# Notes on a nanobody against a Streptomyces NUMOD4 domain-containing protein

## Where the starting design sits

The target is a NUMOD4 domain-containing protein from Streptomyces. The binder is a nanobody, a single antibody domain that reaches its target mainly through three loops, CDR1, CDR2 and CDR3. Residues are counted sequentially along each chain.

Nothing here was measured: the structures and the effects on binding all come from a model, and whether any of these designs binds in reality is unknown.

Target sequence: MTEQWRSVEGFPGYQVSDEGRVVGRRGRVLNPGVCPRGYTRVILMRDAKRYNRSIHRLVLRAFADAPQESGVVGAHLNGNPRDNRLANLKWVSQSENLSHRKEHGTELLGERNGRAKLTEDDVRTIRKLAAIGRTCASLADEYDVMRGTVNKVITRESWRHVA

Starting binder sequence: QVQLQESGGGLVQAGGSLRLSCAASGTRSSIIWDGWYRQAPGKQREWVAGIFPGGVTSYADFVKGRFTISRDNAKNTVFLQMNSLKPEDTAVYYCNRLTPSNLNKKRPWGKGTQVTVSS

Modelled complex:
């Protein structure tokens, strides 16, 4: 199969491949950083700001269907967090992700359960930024949540108790 | 392998325009990215503009809307339209192409095309 390339959503100067490579606006293949847990990340530039992004999520967002529900995460099917080929990646629920991690000997750090990725302060900030023109897509990417999750925050379908 | 040849440079007065061409030949392969760089005497080569297959373009800050990169896939040619030229745009201009076959390799530079902007 020939390696396929698609634009990174929200970062028009970057493309990501289904093999987990990222190319920037200057035509250089980005050298990913590896955190102590083995996940690979790249720094993307937009409007003179640095954005740290996990490669496996970039691949999934570019090549897989958008997640339909909040609480889904990107998972490595073989348990190797450095293997970012599309064939090794899937959007999964948090409970599926925990099962996969136990099976492959990896653990969640900075755990999420349902709405754990957002705090009440995050929700207030998202609503303020949306009111001044930030898109659901950009906010979802910044807070590492699904676009539908941001939309429900903005429409107050979720987090109704937060002003 | 892909071979690139720059052309279209020349001498022009400040405020003038030039259109640079980058003709690609040799083995056809998928294109990941095409771009233009430039190098003035005594300076490091610097990125000018880039284009991805979907038509998404990017420009260095110093371009400020004066240059436009484009691609003609039928002619396998990349263009740099340069308007409102300034003396500081004087340099040798190079094109470069990223393909699946050269992702992890140092990509050689061509001879380039000289652009000279007189005041």
């Amino acid at each position: 199969m020939t390696e396929q390339w698609r634009s990174v959503e929200g970062f028009p100067g970057y493309q990501v491949s289904d093999e987990g490579r990222v190319v920037g606006r200057r035509g250089r293949v980005l050298n990913p950083g590896v955190c102590p847990r083995g996940y690979t990340r790249v720094i993307l530039m937009r409007d003179a700001k640095r954005y740290n992004r996990s490669i496996h999520r970039l691949v999934l967002r570019a090549f897989a269907d958008a997640p339909q529900e909040s609480g889904v995460v990107g998972a490595h099917l073989n348990g190797n967090p450095r293997d970012n080929r599309l064939a090794n990646l899937k959007w999964v629920s948090q409970s599926e992700n925990l099962s996969h991690r136990k099976e492959h000997g990896t653990e969640l750090l900075g755990e999420r359960n349902g709405r754990a990725k957002l705090t009440e302060d995050d929700v207030r900030t998202i609503r303020k930024l949306a009111a001044i023109g930030r898109t659901c897509a950009s906010l979802a990417d910044e807070y590492d949540v699904m676009r539908g999750t941001v939309n429900k925050v903005i429409t107050r379908e979720s987090w109704r108790h937060v002003a | 392998q892909v071979q690139l040849q720059e052309s279209g440079g020349g001498l022009v007065q400040a405020g003038g325009s030039l259109r640079l061409s980058c003709a690609a030949s040799g083995t056809r392969s998928s294109i990941i990215w095409d771009g233009w760089y430039r190098q003035a005497p005594g300076k490091q080569r610097e990125w000018v503009a880039g284009i991805f297959p979907g038509g998404v373009t990017s420009y260095a800050d110093f371009v400020k809307g004066r240059f436009t990169i484009s691609r003609d896939n039928a002619k396998n040619t990349v263009f740099l339209q340069m308007n409102s030229l300034k003396p500081e745009d004087t340099a040798v201009y190079y094109c470069n192409r990223l393909t699946p076959s050269n992702l992890n390799k140092k990509r050689p530079w061509g001879k380039g095309t000289q652009v000279t902007v007189s005041s």

The starting design was modelled over a patch of target strands and loops rich in arginine. From CDR1, binder I32 rested against target W5, while binder W33 lay against target R25, R26 and G27 and its side chain hydrogen-bonded to the backbone of R25. Two framework residues helped: Y37 bonded to the backbone of R26, and W47 to that of R25. In CDR2, F52 nestled among target G13, Q15, V23 and R25, with S58 also against R25. CDR3 contributed L98 against V23, L103 against R21 and V29, and R107 bonded to the backbone of G27.

Each step below altered the best design so far, and a change was carried forward only if the prediction favored it.

## CDR2 at positions 52 and 54

Step 1 was F52L. The phenylalanine sat in CDR2, touching target G13, Q15, V23 and R25; leucine is also greasy, but smaller and not aromatic. The variant came out ahead in the prediction and was carried forward. L52 kept G13 and Q15 but lost V23 and R25, while the backbone of binder I32 gained a hydrogen bond to Q15. That new bond may have offset the lost contact, though the contacts do not settle it.

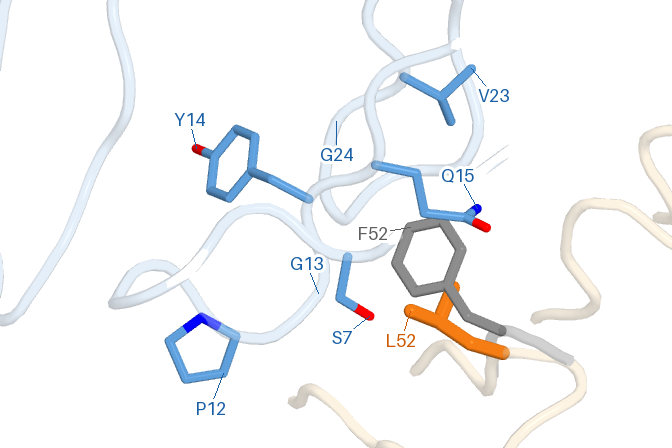
F52L in close-up, with the old side chain gray, the new one orange and target residues including G13, Q15 and V23 in blue. In every panel, a dashed line is a polar contact in that particular model; the text follows the consensus of the predictions, so the two can differ.

Step 2 was G54D, also in CDR2. Glycine has no side chain, and this one made no lasting contact with the target; aspartate brings a negatively charged group. Predicted affinity increased, and D54 was kept. Its side chain hydrogen-bonded to target S7, and the backbone of binder Y59 picked up a bond to R25. The likely reason is that a polar group now met a polar partner where there had been none.

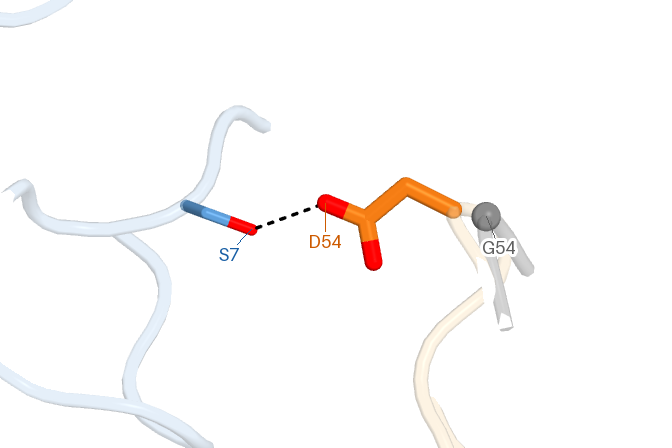
G54D in close-up, with target S7 drawn.

## Positions 32, 53 and 58 alongside position 52

Step 3 combined I32K, P53T and S58P. I32 lay against target W5 and bonded to Q15 through its backbone, P53 only grazed Q15, and S58 rested on R25. The set was predicted to weaken binding greatly, so the best design so far stood. The model could not place the variant reliably, leaving no new contacts to read. Putting a charged lysine where a greasy side chain had met tryptophan may have hurt, but the three replacements cannot be separated.

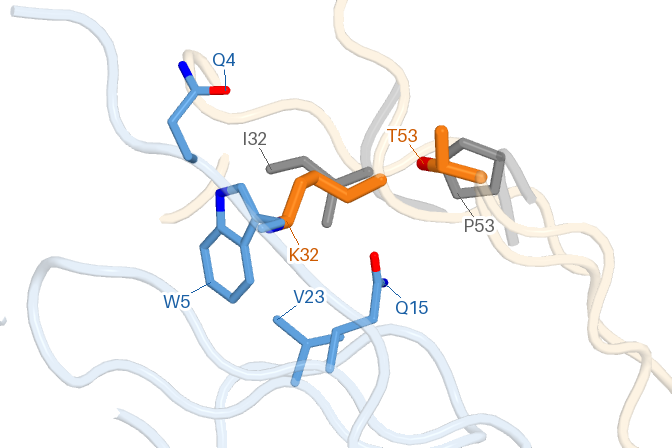
I32K and P53T in close-up, the variant laid onto the earlier design's pose, with target W5, Q15 and others drawn.

Step 4 combined L52F, P53G and S58N. L52 touched target G13 and Q15, P53 still only grazed Q15, and S58 lay against R25. This version was superior by the score and became the best design so far. F52 now reached G13, Y14, Q15, V23 and R25. N58 stayed against R25 and its side chain bonded to the backbone of P12, while G53 made no lasting contact. Elsewhere, binder D54 switched its bond from S7 to Q15, W33 gained contact with R25 and L98 with V29, but the backbone bonds from I32 and Y59 were lost. Broader greasy contact and an added polar bond plausibly helped together; no single replacement can claim the gain.

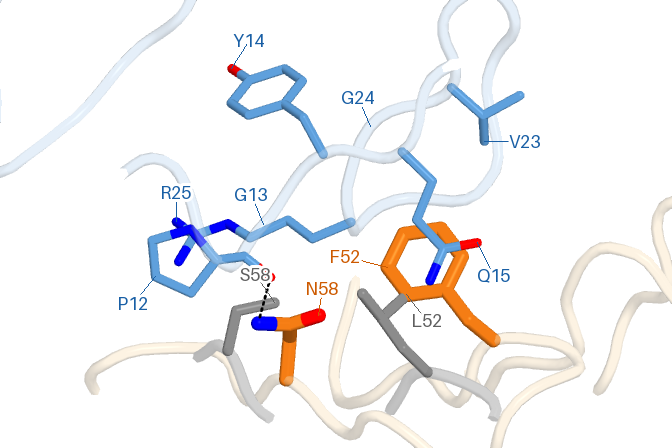
L52F and S58N in close-up, with target P12, G13, Q15, R25 and neighbors drawn.

## Position 52 and its neighbor at 50

Step 5 was F52W. The phenylalanine was in contact with target G13, Y14, Q15, V23 and R25, and tryptophan is a larger aromatic. Predicted affinity fell sharply, and F52 was retained. W52 still met Y14, Q15 and V23 and added G24, but lost G13 and R25. The extra bulk may fit poorly here, although the contacts alone hardly explain so large a drop.

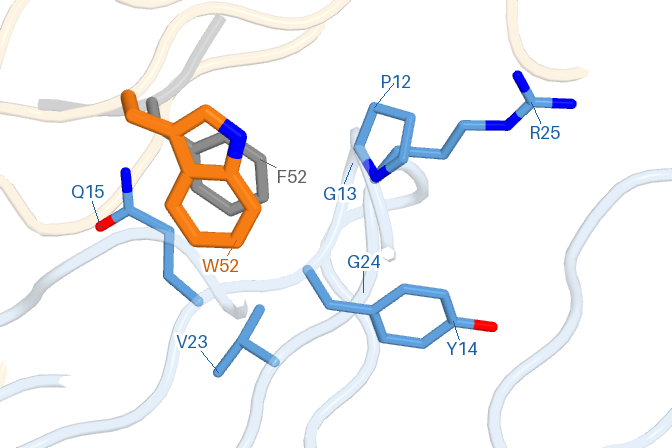
F52W in close-up, with target G13, Y14, Q15, V23, G24 and R25 among the residues drawn.

Step 6 was F52Y, tried against the same five neighbors. Tyrosine is close to phenylalanine in size but carries a polar hydroxyl. It came out far behind in the prediction, and F52 stayed. With the complex no longer placed dependably, its contacts are unknown. One inference is that the added hydroxyl was unwelcome in a mostly greasy setting.

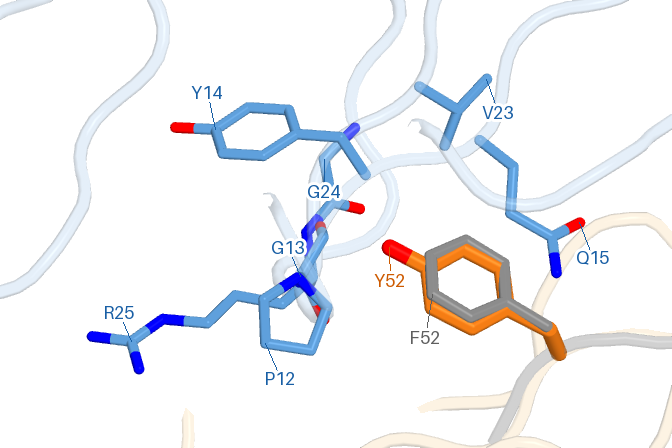
F52Y in close-up, the variant laid onto the earlier design's pose, with target G13, Y14, Q15, V23 and R25 among the residues drawn.

Step 7 was G50L, in CDR2. G50 came only lightly near target R25, and leucine adds a greasy side chain where there was none. The variant was far inferior by the score and was not carried forward. The whole binder shifted: L50 met G27, I32 reached R21 and F52 reached W5, while W33 lost its contacts with R25 and R26 and exchanged its bond to the R25 backbone for one to that of G27. Added bulk probably forced the move.

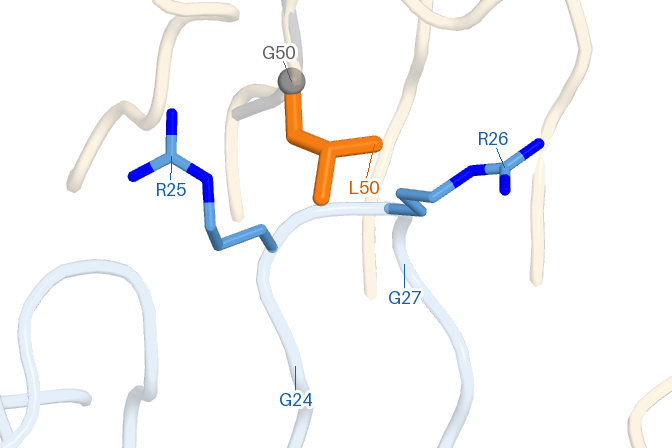
G50L in close-up, the old binder laid onto the new pose, with target G24, R25, R26 and G27 drawn.

## CDR3 joins CDR2

Step 8 combined F52Y, L98D and L103I. F52 held its five contacts, L98 in CDR3 lay against target V23 and V29, and L103 lay against R21. The trio was predicted to weaken binding by a wide margin, so the earlier design remained. Its pose was too uncertain to yield contacts. F52Y had already fared badly alone, and a charged aspartate facing valines may have added to the harm, but this step cannot divide the blame.

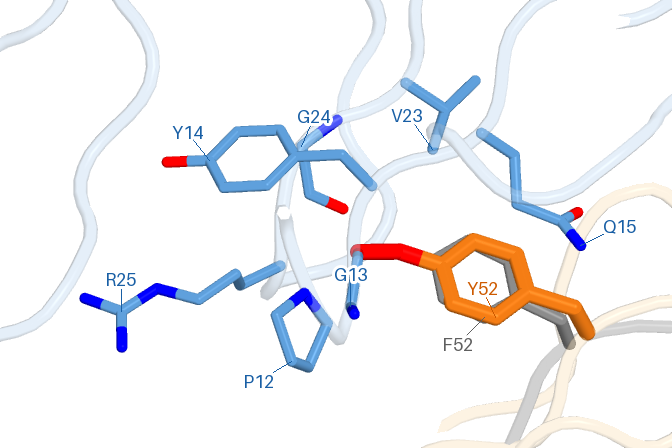
F52Y in close-up, with target G13, Y14, Q15, V23 and R25 among the residues drawn.

Step 9 was L98W. The leucine rested on target V23 and V29, and tryptophan offers a much larger greasy surface. Predicted affinity decreased greatly; L98 stayed. The model gave no trustworthy placement, so any new contacts are unknown. Too much bulk for the site is a reasonable guess.

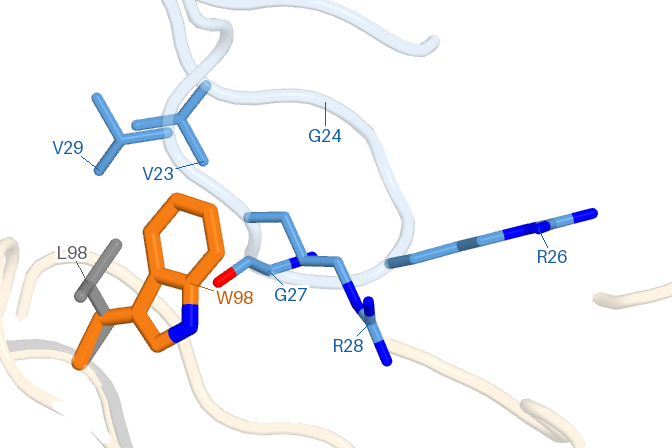
L98W in close-up, the variant laid onto the earlier design's pose, with target V23, V29 and the residues between G24 and G27 among those shown.

## CDR2 at positions 56 and 58

Step 10 was V56N. This valine lightly brushed target S7, P12 and Q15, and asparagine is of similar size but polar. The prediction scarcely moved, and V56 was retained. N56 kept only light contact with S7 and Q15. A residue that touches so little likely has little to lose.

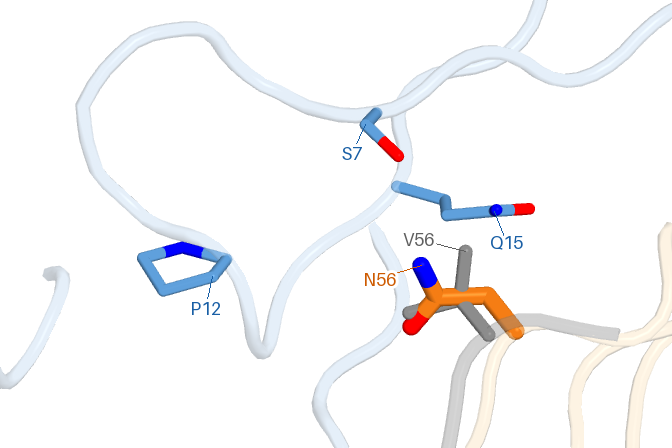
V56N in close-up, with target S7, P12 and Q15 drawn.

Step 11 was N58R. The asparagine's side chain bonded to the backbone of target P12 and lay against R25; arginine is longer and positively charged. By the score the change was a heavy loss, and N58 was kept. No dependable pose emerged. Placing a positive charge beside target R25 invites repulsion, which may be the cause.

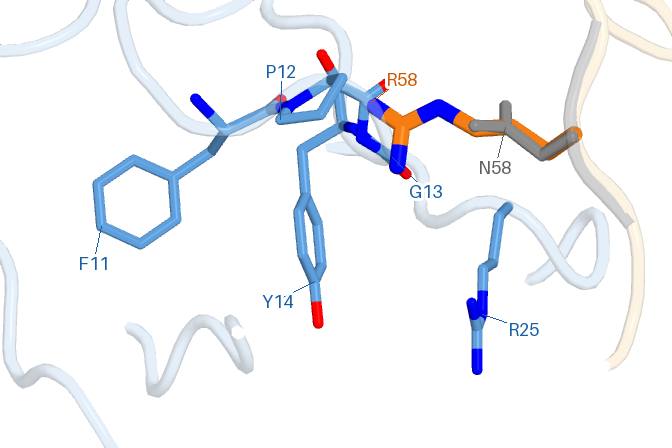
N58R in close-up, the variant laid onto the earlier design's pose, with target P12, G13, Y14 and R25 among the residues drawn.

## CDR1 at position 33, CDR3 at position 98

Step 12 was W33Q. The tryptophan touched target R25, R26 and G27, and its side chain bonded to the backbone of R25. Glutamine can also hydrogen-bond, but it is smaller and not aromatic. Binding was predicted to weaken severely, leaving W33 in place. The modelled pose became unreliable. Loss of the broad aromatic surface against the arginines is the likeliest reason.

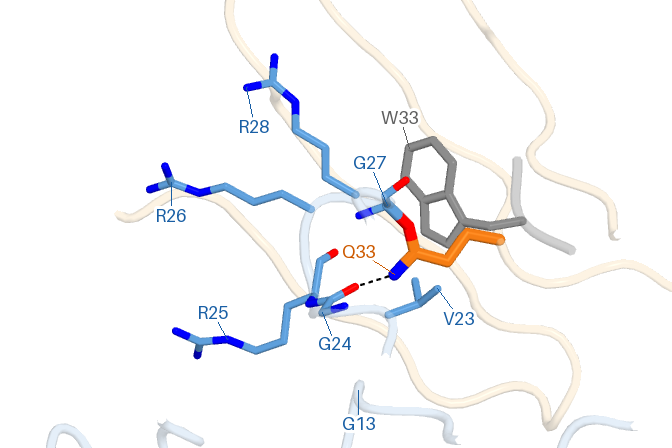
W33Q in close-up, with target R25, R26, G27 and neighbors drawn.

Step 13 was L98F, at the leucine lying against target V23 and V29. Phenylalanine is greasy too, but larger and aromatic. It fell far behind in the prediction, so L98 remained. Again the placement could not be trusted. As with tryptophan, size may be the problem.

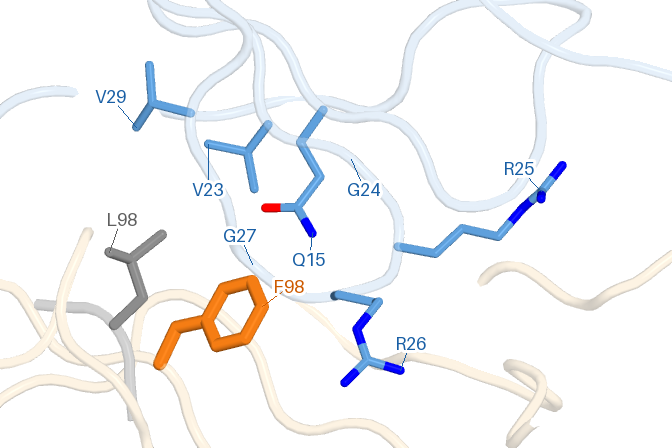
L98F in close-up, with target V23, R25, V29 and neighbors drawn.

## Combinations across CDR2 and CDR3

Step 14 combined G50R, Y59K and L98I. G50 and Y59 each made slight contact with target R25, and L98 rested on V23 and V29. Predicted affinity dropped steeply, and none of the three was kept. The contacts could not be resolved. Two new positive charges near R25 may have been repelled, but the effect of each replacement, L98I included, stays open.

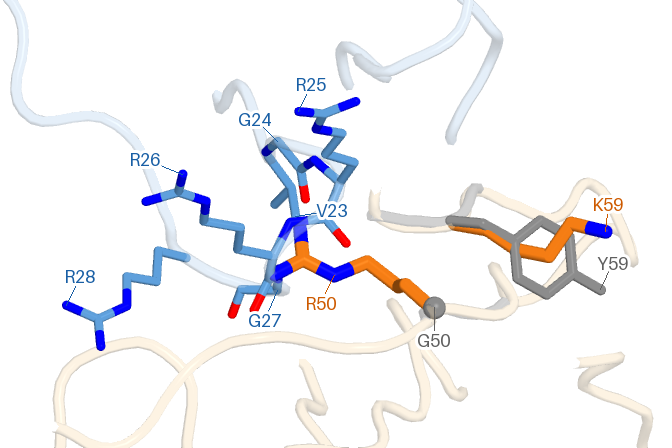
G50R and Y59K in close-up, the variant laid onto the earlier design's pose, with target R25, R26, G27 and neighbors drawn.

Step 15 was L103I, tested alone. The leucine lay against target R21; isoleucine is equally greasy and about the same size. The two were level in the prediction, and L103 was retained. I103 touched W5 and V29 as well as R21, yet these additions brought no predicted gain. Similar chemistry probably explains the similar result.

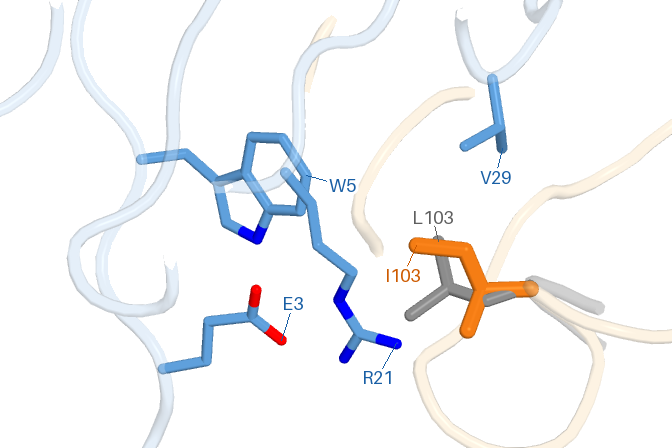
L103I in close-up, with target E3, W5, R21 and V29 drawn.

Step 16 combined N58G, L98F and L103Q. N58 bonded to the backbone of target P12 and touched R25, L98 met V23 and V29, and L103 met R21. The combination was far worse by the score and was set aside. It had no settled pose. L98F had already done badly alone, so the shares of N58G and L103Q cannot be told.

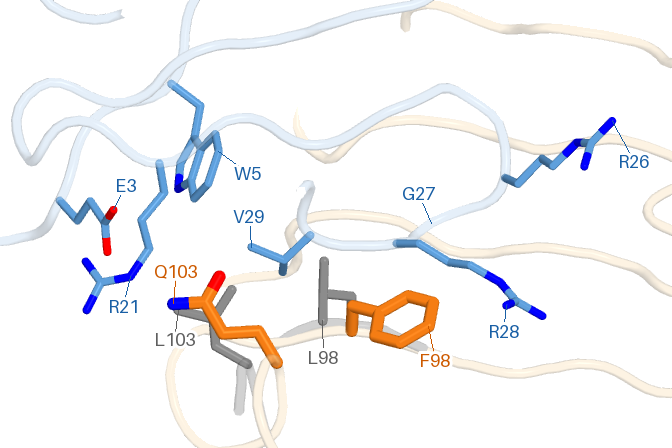
L103Q and L98F in close-up, the variant laid onto the earlier design's pose, with target W5, R21, V29 and neighbors drawn.

## CDR1 at position 30

Step 17 was S30P. The serine made no lasting contact with the target, and proline is greasier and more rigid. Predicted affinity was essentially unchanged, and S30 stayed. P30 came only lightly near target T2, which fits so small an effect.

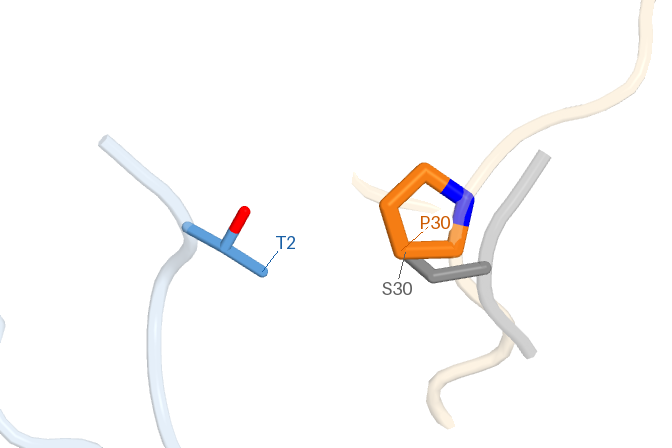
S30P in close-up, with target T2 drawn.

## What this target wants from a binder

The overall best was the design from step 4. It differs from the start by P53G, G54D and S58N, with phenylalanine back at position 52, and its predicted binding is far stronger than the start's.

Final binder sequence: QVQLQESGGGLVQAGGSLRLSCAASGTRSSIIWDGWYRQAPGKQREWVAGIFGDGVTNYADFVKGRFTISRDNAKNTVFLQMNSLKPEDTAVYYCNRLTPSNLNKKRPWGKGTQVTVSS

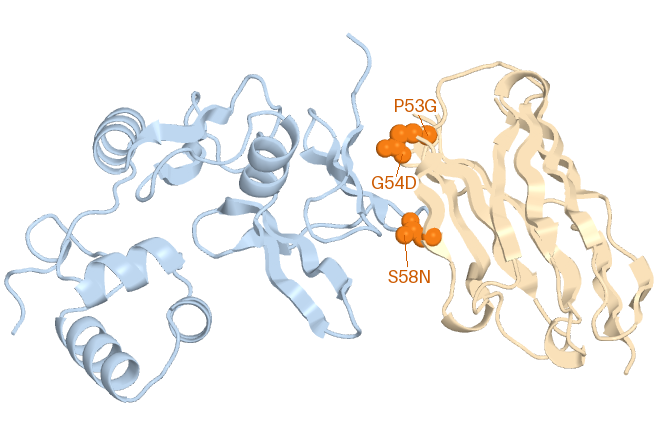
The whole final complex, with the target pale blue, the binder pale orange and the side chains that differ from the start as orange spheres.

The predictions favor a binder that sets greasy and aromatic side chains against the target's strands and arginines, then adds a few polar bonds around them. At position 52, phenylalanine suits the site spanning target G13 to Q15, V23 and R25. Leucine did well in an earlier background, but tryptophan and tyrosine, each tested alone, did not. At 33, an aromatic tryptophan against R25 and R26 appears important, and glutamine was a poor substitute.

Position 98 favors leucine against V23 and V29. Larger aromatics lost heavily, while aspartate and isoleucine failed only in company and remain unresolved. Position 103 accepts leucine or isoleucine near R21; glutamine was never isolated.

For polar contacts, aspartate at 54 was predicted to improve on glycine, bonding first to S7 and later to Q15. Asparagine at 58 suits P12 and R25, though it arrived together with L52F and P53G, so its own share is uncertain. Arginine there is best avoided.

Position 50 should probably stay small, since leucine displaced the binder. Positions 30 and 56 tolerated the single changes tried and offer little leverage. Binder Y37, W47 and R107 also bond to the target's backbone in the model, but they were never varied, so their importance is untested.